# Side-chain swaps in a minibinder against a DUF1643 protein

The target was a DUF1643 domain-containing protein from Bacillaceae.

Target sequence: MAHVYFSSYVDEENIVVNPTNNIENNSICHRFSLTIPFKQRPNGGNVLVFMKNPSDAGKEYHKKKISDDTLYKVLDYLYKAEQRFSKVIILNLFTIVNGTASNIKEYIGSDEELIFREKNNNLIEEHLSQYNEANDEIIAAWGSYNGILESKYNKRIKEVLKIIGDRPLKIVGKTVNNGKYPGHGKWWYDYEPILPYPSTAISYNKFKGS

Starting binder, 73 residues: MKELSEKELKKELKKQIAGIAFAMGKPQDFAEDQEYLLQRKGDTGERAKLVKEFIDVLSAINKALSDMYEKLN

Predicted complex (target, then binder):
Amino acid sequence: MAHVYFSSYVDEENIVVNPTNNIENNSICHRFSLTIPFKQRPNGGNVLVFMKNPSDAGKEYHKKKISDDTLYKVLDYLYKAEQRFSKVIILNLFTIVNGTASNIKEYIGSDEELIFREKNNNLIEEHLSQYNEANDEIIAAWGSYNGILESKYNKRIKEVLKIIGDRPLKIVGKTVNNGKYPGHGKWWYDYEPILPYPSTAISYNKFKGS
Amino acid sequence: MKELSEKELKKELKKQIAGIAFAMGKPQDFAEDQEYLLQRKGDTGERAKLVKEFIDVLSAINKALSDMYEKLN
Repeated sequence: MAHVYFSSYVDEENIVVNPTNNIENNSICHRFSLTIPFKQRPNGGNVLVFMKNPSDAGKEYHKKKISDDTLYKVLDYLYKAEQRFSKVIILNLFTIVNGTASNIKEYIGSDEELIFREKNNNLIEEHLSQYNEANDEIIAAWGSYNGILESKYNKRIKEVLKIIGDRPLKIVGKTVNNGKYPGHGKWWYDYEPILPYPSTAISYNKFKGS
Repeated sequence: MKELSEKELKKELKKQIAGIAFAMGKPQDFAEDQEYLLQRKGDTGERAKLVKEFIDVLSAINKALSDMYEKLN
């Protein structure tokens, strides 16, 4: 299998994977975040990108860190945003690394998954506490529930939206599933604009607690 | 296969429901990819209507599965 690698504008030596090594439990691997600085961009802001699930991106193979097709596209988009961003922080709705196949469908919502979810929530809160509205952006790129019960997916989205709170949330490009979900990072073509999180998308109403 | 207790039956039905939702993932991915591409073109014709109808069917099935799953909790 051919690996996707990071572009030359990525400061690969300063990529931070949290945790440094994936946490493996019962053949399910967990990851919380991936922080990716750009070379020679000292004056830009941070961009927090919320995806559905982590990949193996940032893992070393033959002394070189791997990326993936979606991350490559997302980084290219953000790099070309006229030097606005110095650092990309990839966060996820779920901690389960892609490829942990048949158990994931029952695993979401289990006691074990909720322990990792709470740790992920704490990390998300930590990154958001450093959010600077003048320079930073928060972008939802999680896509649709495909392969998961919609009720479980929407519940998780609302949990993350509650943590984000009143901070401006954006998307790139178009939505899917009749406007309910932001397009996945795979759709981040150069011509797609950064837009406000749309009113058609799954929301959290703090006055109803949901 | 032996007769299951109520507790065992609820657990097994939840597993079966989750399996159906998982199996629907690829058709849903396909349909939503077509939806995105047609939106990008501004296409509101017969293909866009067909894709929307299919997505609505899959969404209705997933909602029924979600409702049943929650009932078994």

The site consisted mostly of target loops. Helix 1 of the binder ran from target K105 and L149, past N146, to K186 and the aromatic W187 and Y191. Helix 2 lay against target N177, N178, Y145 and the stretch from I148 to K152. Below, target residues are labeled as such, and all others belong to the binder.

All structures and binding effects were computed, not measured. Each mutant was compared with the parent sequence, the best design so far, and its swaps were carried forward only where stated.

## I55→K, D56→N and N62→S

The predicted effect was negative. N62 had hydrogen-bonded to the backbone of target I148 and E150, and the shorter serine kept only the packing against target Y145. N56 lost the bond to target N178, while K55 merely grazed target N177. Helix 2 seemed to loosen at several points together.

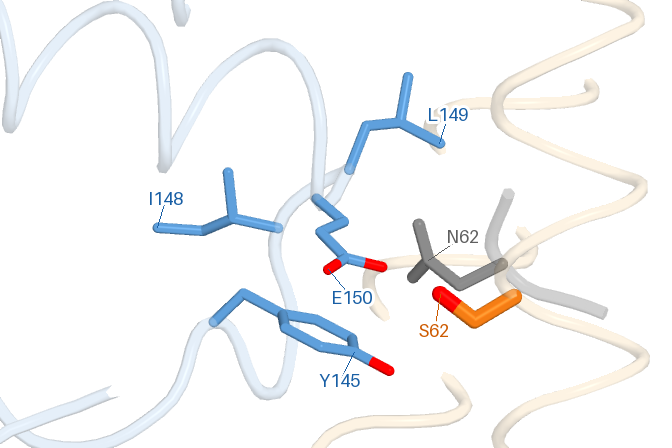
N62→S beside target Y145, I148, L149 and E150, with the old side chain gray, the new one orange and target residues blue. Throughout, dashed lines are the polar contacts of just the one model drawn; the description keeps to bonds found in a majority of the models.

## K15→Y, Q28→L and Q39→F

These swaps were computed to be about neutral. Y15 added contact with target K105, and L28 lay against target Y145 and N146 as glutamine had. Phenylalanine, having no polar group, gave up Q39's hydrogen bond to the target T175 backbone. Gains and losses may have canceled.

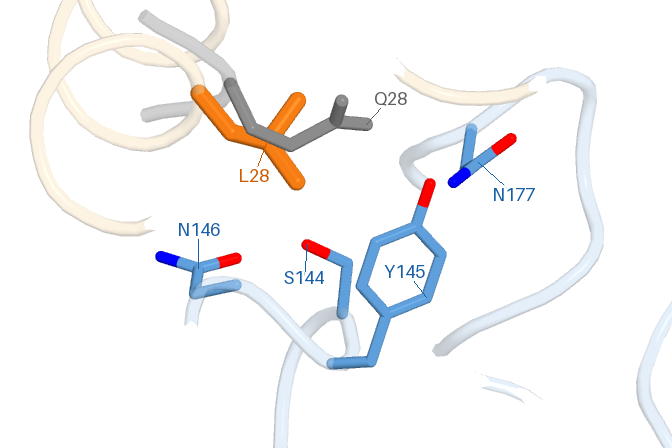
Q28→L near target S144, Y145, N146 and N177.

## A18→D, Q28→L and E35→H

This mutant was expected to be a stronger binder and became the parent sequence. D18 kept alanine's contact with target K105 and added a salt bridge to target K152. L28 touched target N146, whereas H35 lost glutamate's hold on target V176 through N178. An acid near these lysines plausibly helped, although no swap was tested alone.

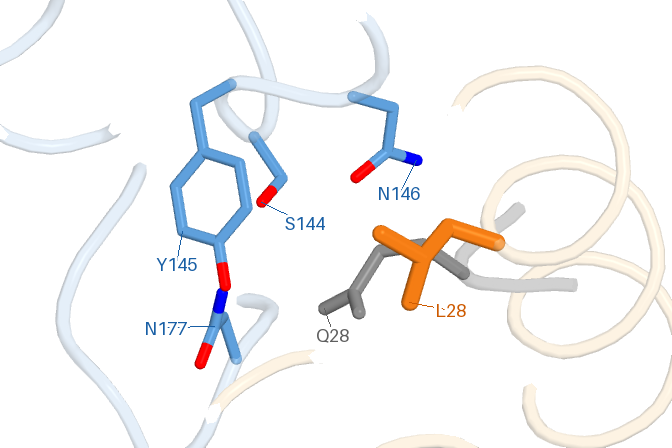
Q28→L with target Y145 and N146.

## G25→T, K52→Q and E70→S

The combination was computed to be strongly unfavorable. Q52 lost lysine's hydrogen bond to target N178, and S70 lost glutamate's to target S151. The T25 backbone bonded to target N146, but D29 and E32 stopped doing so, suggesting that replacing glycine disturbed the fit there.

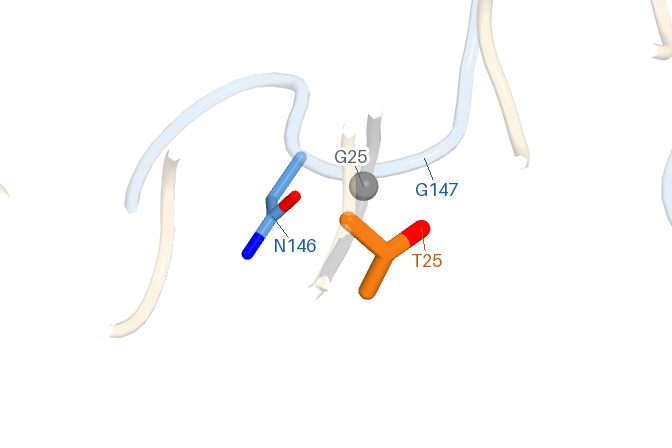
G25→T beside target N146 and G147.

## A21→L, D33→N and D56→A

Predicted binding was essentially unchanged. Neutral N33 stayed against target W187 but lost the salt bridge to target K186, and A56 made no lasting contact. The binder shifted, with the L21 backbone bonding to target Y145 and D18 to target S151, which perhaps compensated.

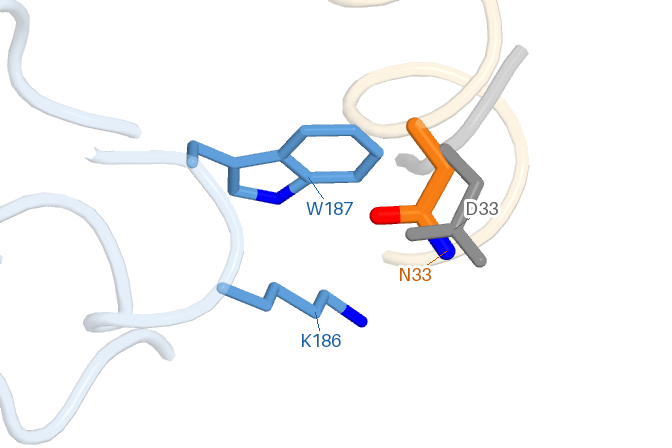
D33→N beside target K186 and W187.

## I17→H, F22→L and E32→F

A much weaker binder was expected. In the parent sequence, I17 rested on target L149, F22 lay against target K105, and E32 hydrogen-bonded to target N146, which phenylalanine's side chain cannot do. The mutant could not be placed reliably, so the cause remained uncertain.

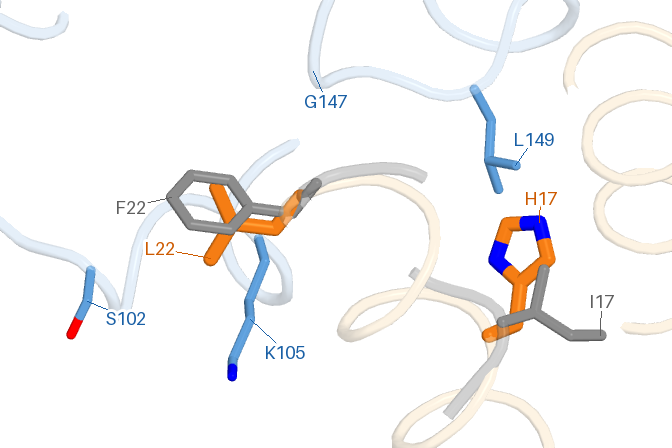
F22→L and I17→H, laid onto the parent pose, near target K105 and L149.

## Y36→R, D56→E and N62→S

The computed effect was negligible. R36 preserved tyrosine's packing against target W187 and traded a hydrogen bond with target E192 for one with the target T175 backbone. S62 bonded to target Y145 and E150, and E56 had no steady partner. New polar contacts apparently replaced the old.

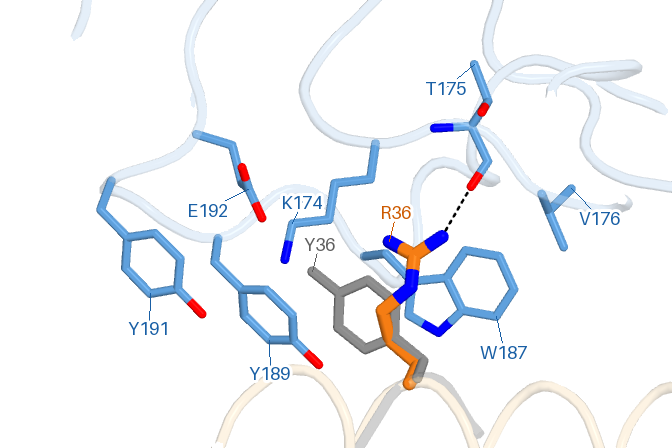
Y36→R among target T175, W187, Y189 and E192.

## A21→S, R40→K and S66→Q

This set was computed to be unfavorable. Lysine failed to reproduce the hydrogen bonds that arginine's broader head group made with target Y189 and Y191. Q66 kept serine's bond to the backbone of target S151 but lost that to target E150. S21 touched target L149 much as alanine had.

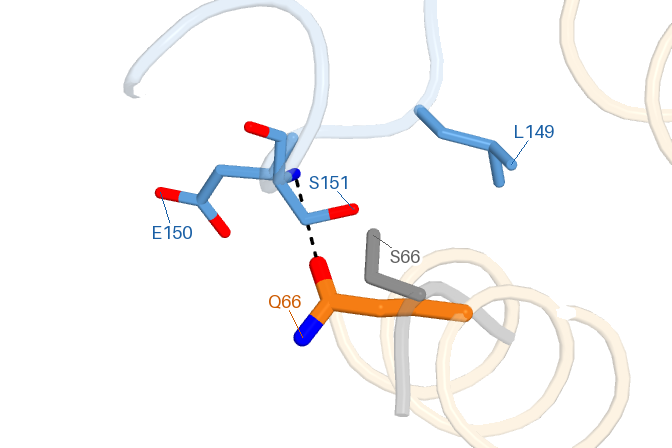
S66→Q beside target L149, E150 and S151.

## L28→A, L65→Q and Y69→D

The mutant was expected to bind more weakly. Y69 had spanned target L149 and K152, but the short aspartate lost the lysine despite its complementary charge. E70 also let go of target S151. Contacts at positions 28 and 65 changed little, though both gave up hydrophobic surface.

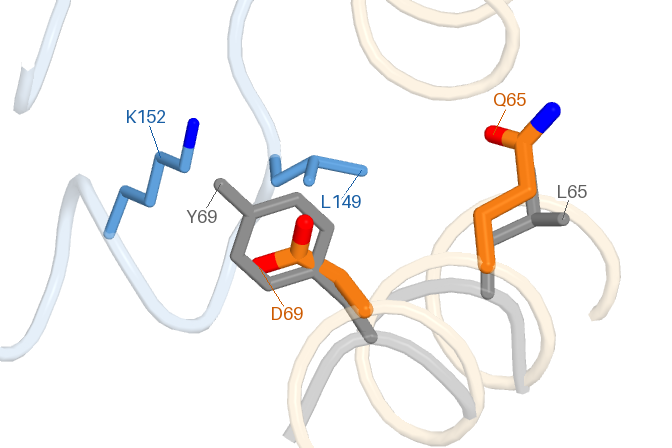
Y69→D and L65→Q near target L149 and K152.

## L28→Y, E32→D and N62→M

Here the predicted effect was strongly negative. Methionine packed against target Y145, L149 and E150 but could not replace asparagine's hydrogen bonds to the loop backbone. The shortened D32 lost its bond to target N146. A new bond from Y28 to target Y145 was evidently too little compensation.

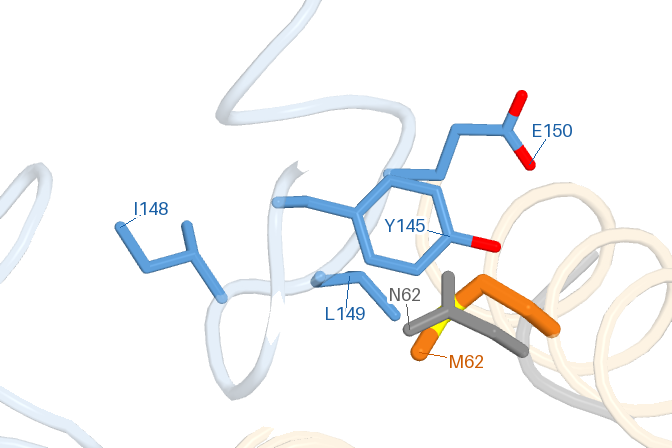
N62→M with target Y145, I148, L149 and E150.

## A21→Q, D56→N and N62→D

These swaps were computed to be favorable, and all entered the parent sequence. The binder shifted. Where alanine had touched target L149, Q21 hydrogen-bonded to target E150 and, through its own backbone, to target Y145. N56 bonded to target N178, which aspartate had only brushed.

D62 left the backbone of target I148 and E150 for a hydrogen bond to target N177 and a salt bridge to target K180. Together, the new contacts presumably outweighed its closeness to the like charge of target E150.

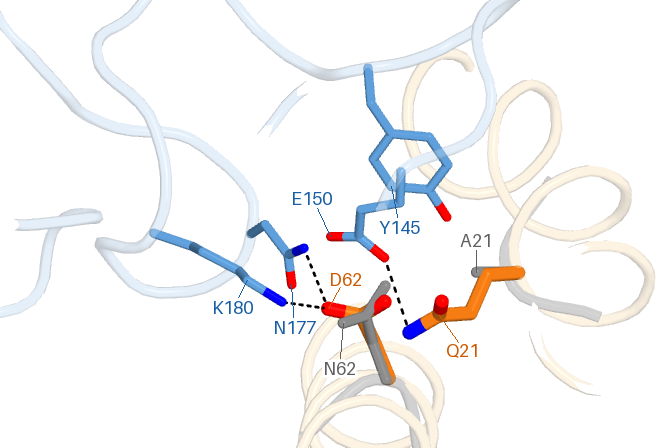
N62→D and A21→Q near target Y145, E150, N177 and K180, with the old binder laid onto the new pose.

## Q21→A, F22→K and S59→N

Binding was predicted to be much weaker. F22 had nestled against target K105 and G147 through L149, whereas lysine kept only target K105, setting positive charges side by side. A21 lost glutamine's hydrogen bonds, and the binder shifted. N59 still bonded to target N177.

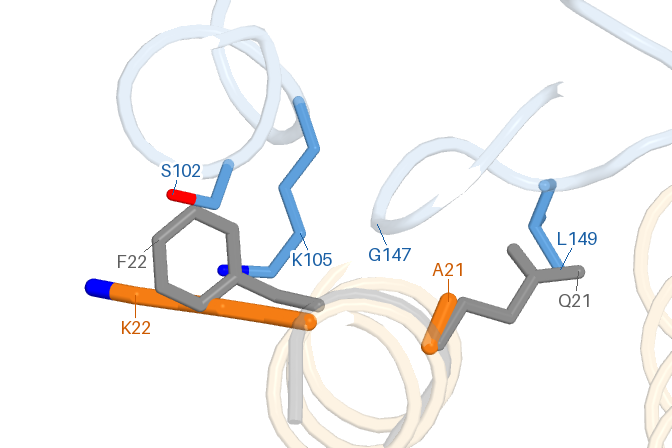
F22→K and Q21→A near target K105, G147 and L149, with the old binder laid onto the new pose.

## L28→Q, D62→N and S66→H

A large negative effect was computed. Both D62's salt bridge and S66's hydrogen bond to target K180 disappeared, as did the bonds from K52 and N56 to target N178. Bonds from Q28 to target Y145 and N62 to target E150 seemed poor substitutes.

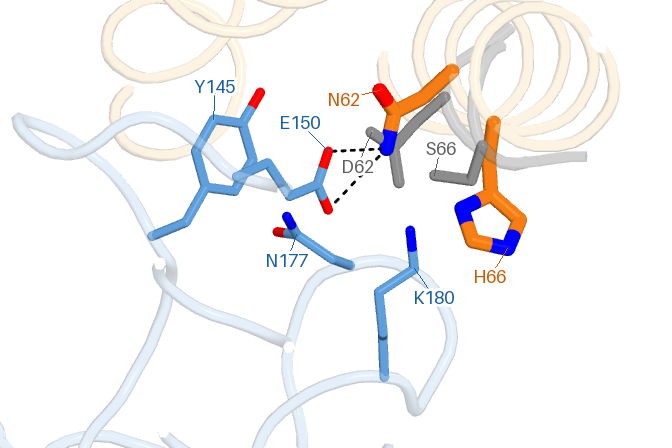
D62→N and S66→H near target E150, N177 and K180.

## D18→V, E32→Q and D62→M

Removing these acids was computed to be highly unfavorable. D18 had bonded to target S151, E32 to the target N177 backbone, and D62 to target K180. No dependable complex emerged to explain the result, but valine and methionine are ill suited to such polar roles.

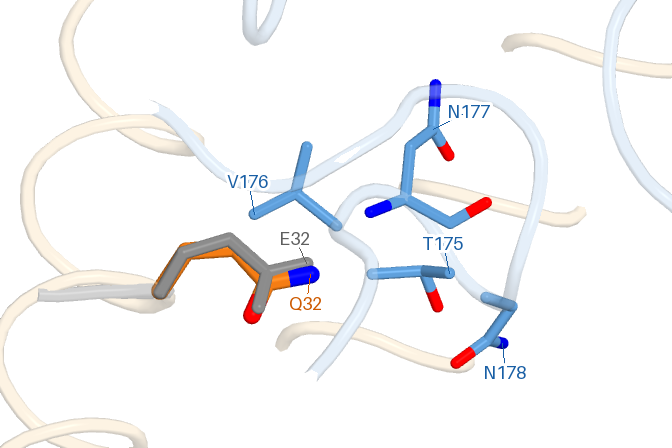
E32→Q, laid onto the parent pose, beside target V176 and N177.

## F22→S, Y36→L and S59→T

This mutant was expected to be a far weaker binder. It lacked the ring of F22 and that of Y36, which had packed against target K174, W187 and Y189 while bonding to target E192. Threonine added a branch beside target N177. Lost aromatic packing was a plausible cause, though the mutant's position was unresolved.

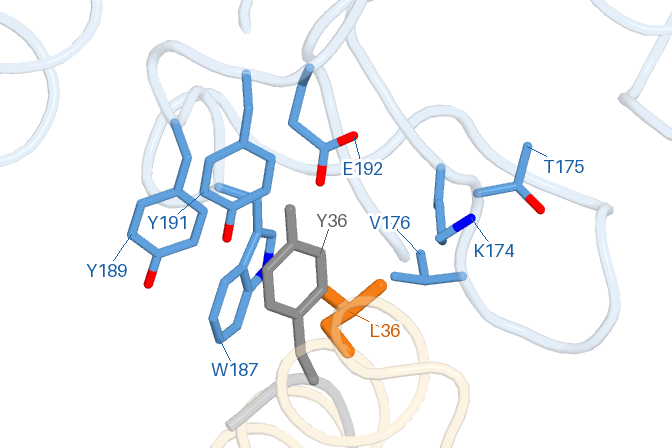
Y36→L among target K174, W187, Y189 and E192.

## F22→L, G25→K and N56→Q

The predicted effect was sharply negative. With no trustworthy pose, explanations were tentative. Leucine may have filled F22's place by target K105 poorly, lysine may have crowded target Y145 and N146 where glycine had fitted, and glutamine may have overshot target N178.

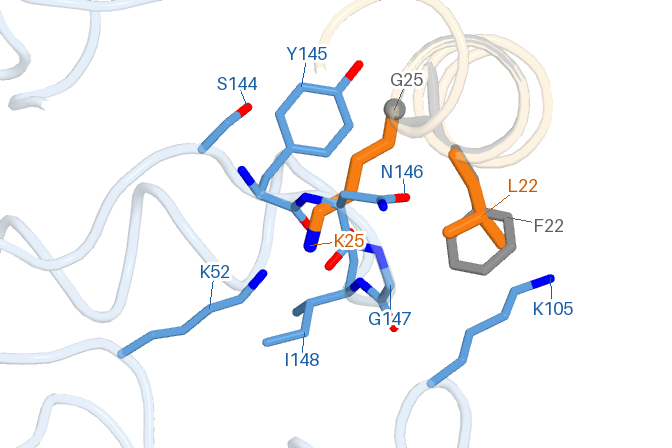
F22→L and G25→K, laid onto the parent pose, near target K105, Y145 and N146.

## D18→T, Q21→R and D29→L

These swaps were computed to be very unfavorable. The original side chains had hydrogen-bonded to target S151, E150 and N146, respectively. Leucine offers no such bond, and the other replacements altered reach and charge, but the modeled complex was too uncertain to show which mattered.

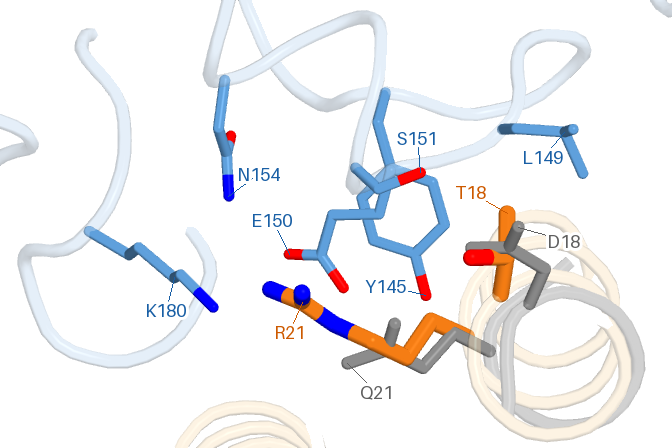
Q21→R and D18→T, laid onto the parent pose, near target Y145, E150 and S151.

## D18→R, R40→K and S66→D

Far weaker binding was expected. R18 reversed the charge beside target L149 and S151, K40 replaced the arginine resting on target Y189, and D66 replaced the serine bonded to target K180. No reliable arrangement was found, leaving the loss unexplained by contacts.

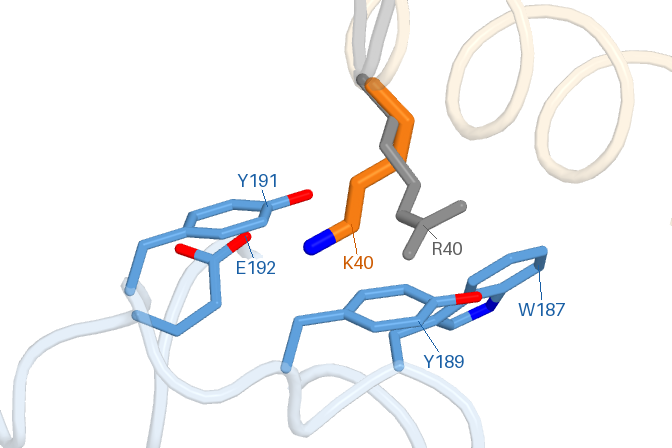
R40→K, laid onto the parent pose, near target Y189 and Y191.

## What this target wants from a binder

Best sequence overall: MKELSEKELKKELKKQIDGIQFAMGKPLDFAEDQHYLLQRKGDTGERAKLVKEFINVLSAIDKALSDMYEKLN

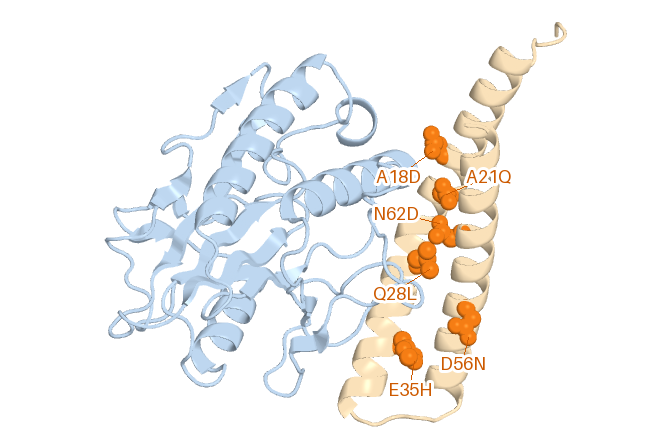
The final complex, with the target pale blue, the binder pale orange and side chains that differ from the start as orange spheres.

This design carried A18→D, A21→Q, Q28→L, E35→H, D56→N and N62→D. Its interface was modeled with confidence, and it was expected to bind far more strongly than the start. Because swaps came in groups, preferences at single positions remained inferences.

On helix 1, the predictions favored aspartate at 18 and glutamine at 21 for target S151 and E150, and phenylalanine at 22 between target K105 and L149. They also favored keeping D29 and E32 as hydrogen-bond partners for the loops, and a large side chain with a polar tip at 36 against target W187. On helix 2, they favored an acid at 62 and serine at 66 for target K180, with polar K52, N56 and S59 facing target N177 and N178.

The changes to avoid, as predicted, were replacing F22, E32 or R40, enlarging G25, and putting methionine at 62. Every mutant carrying one of these was computed to be worse than its parent sequence.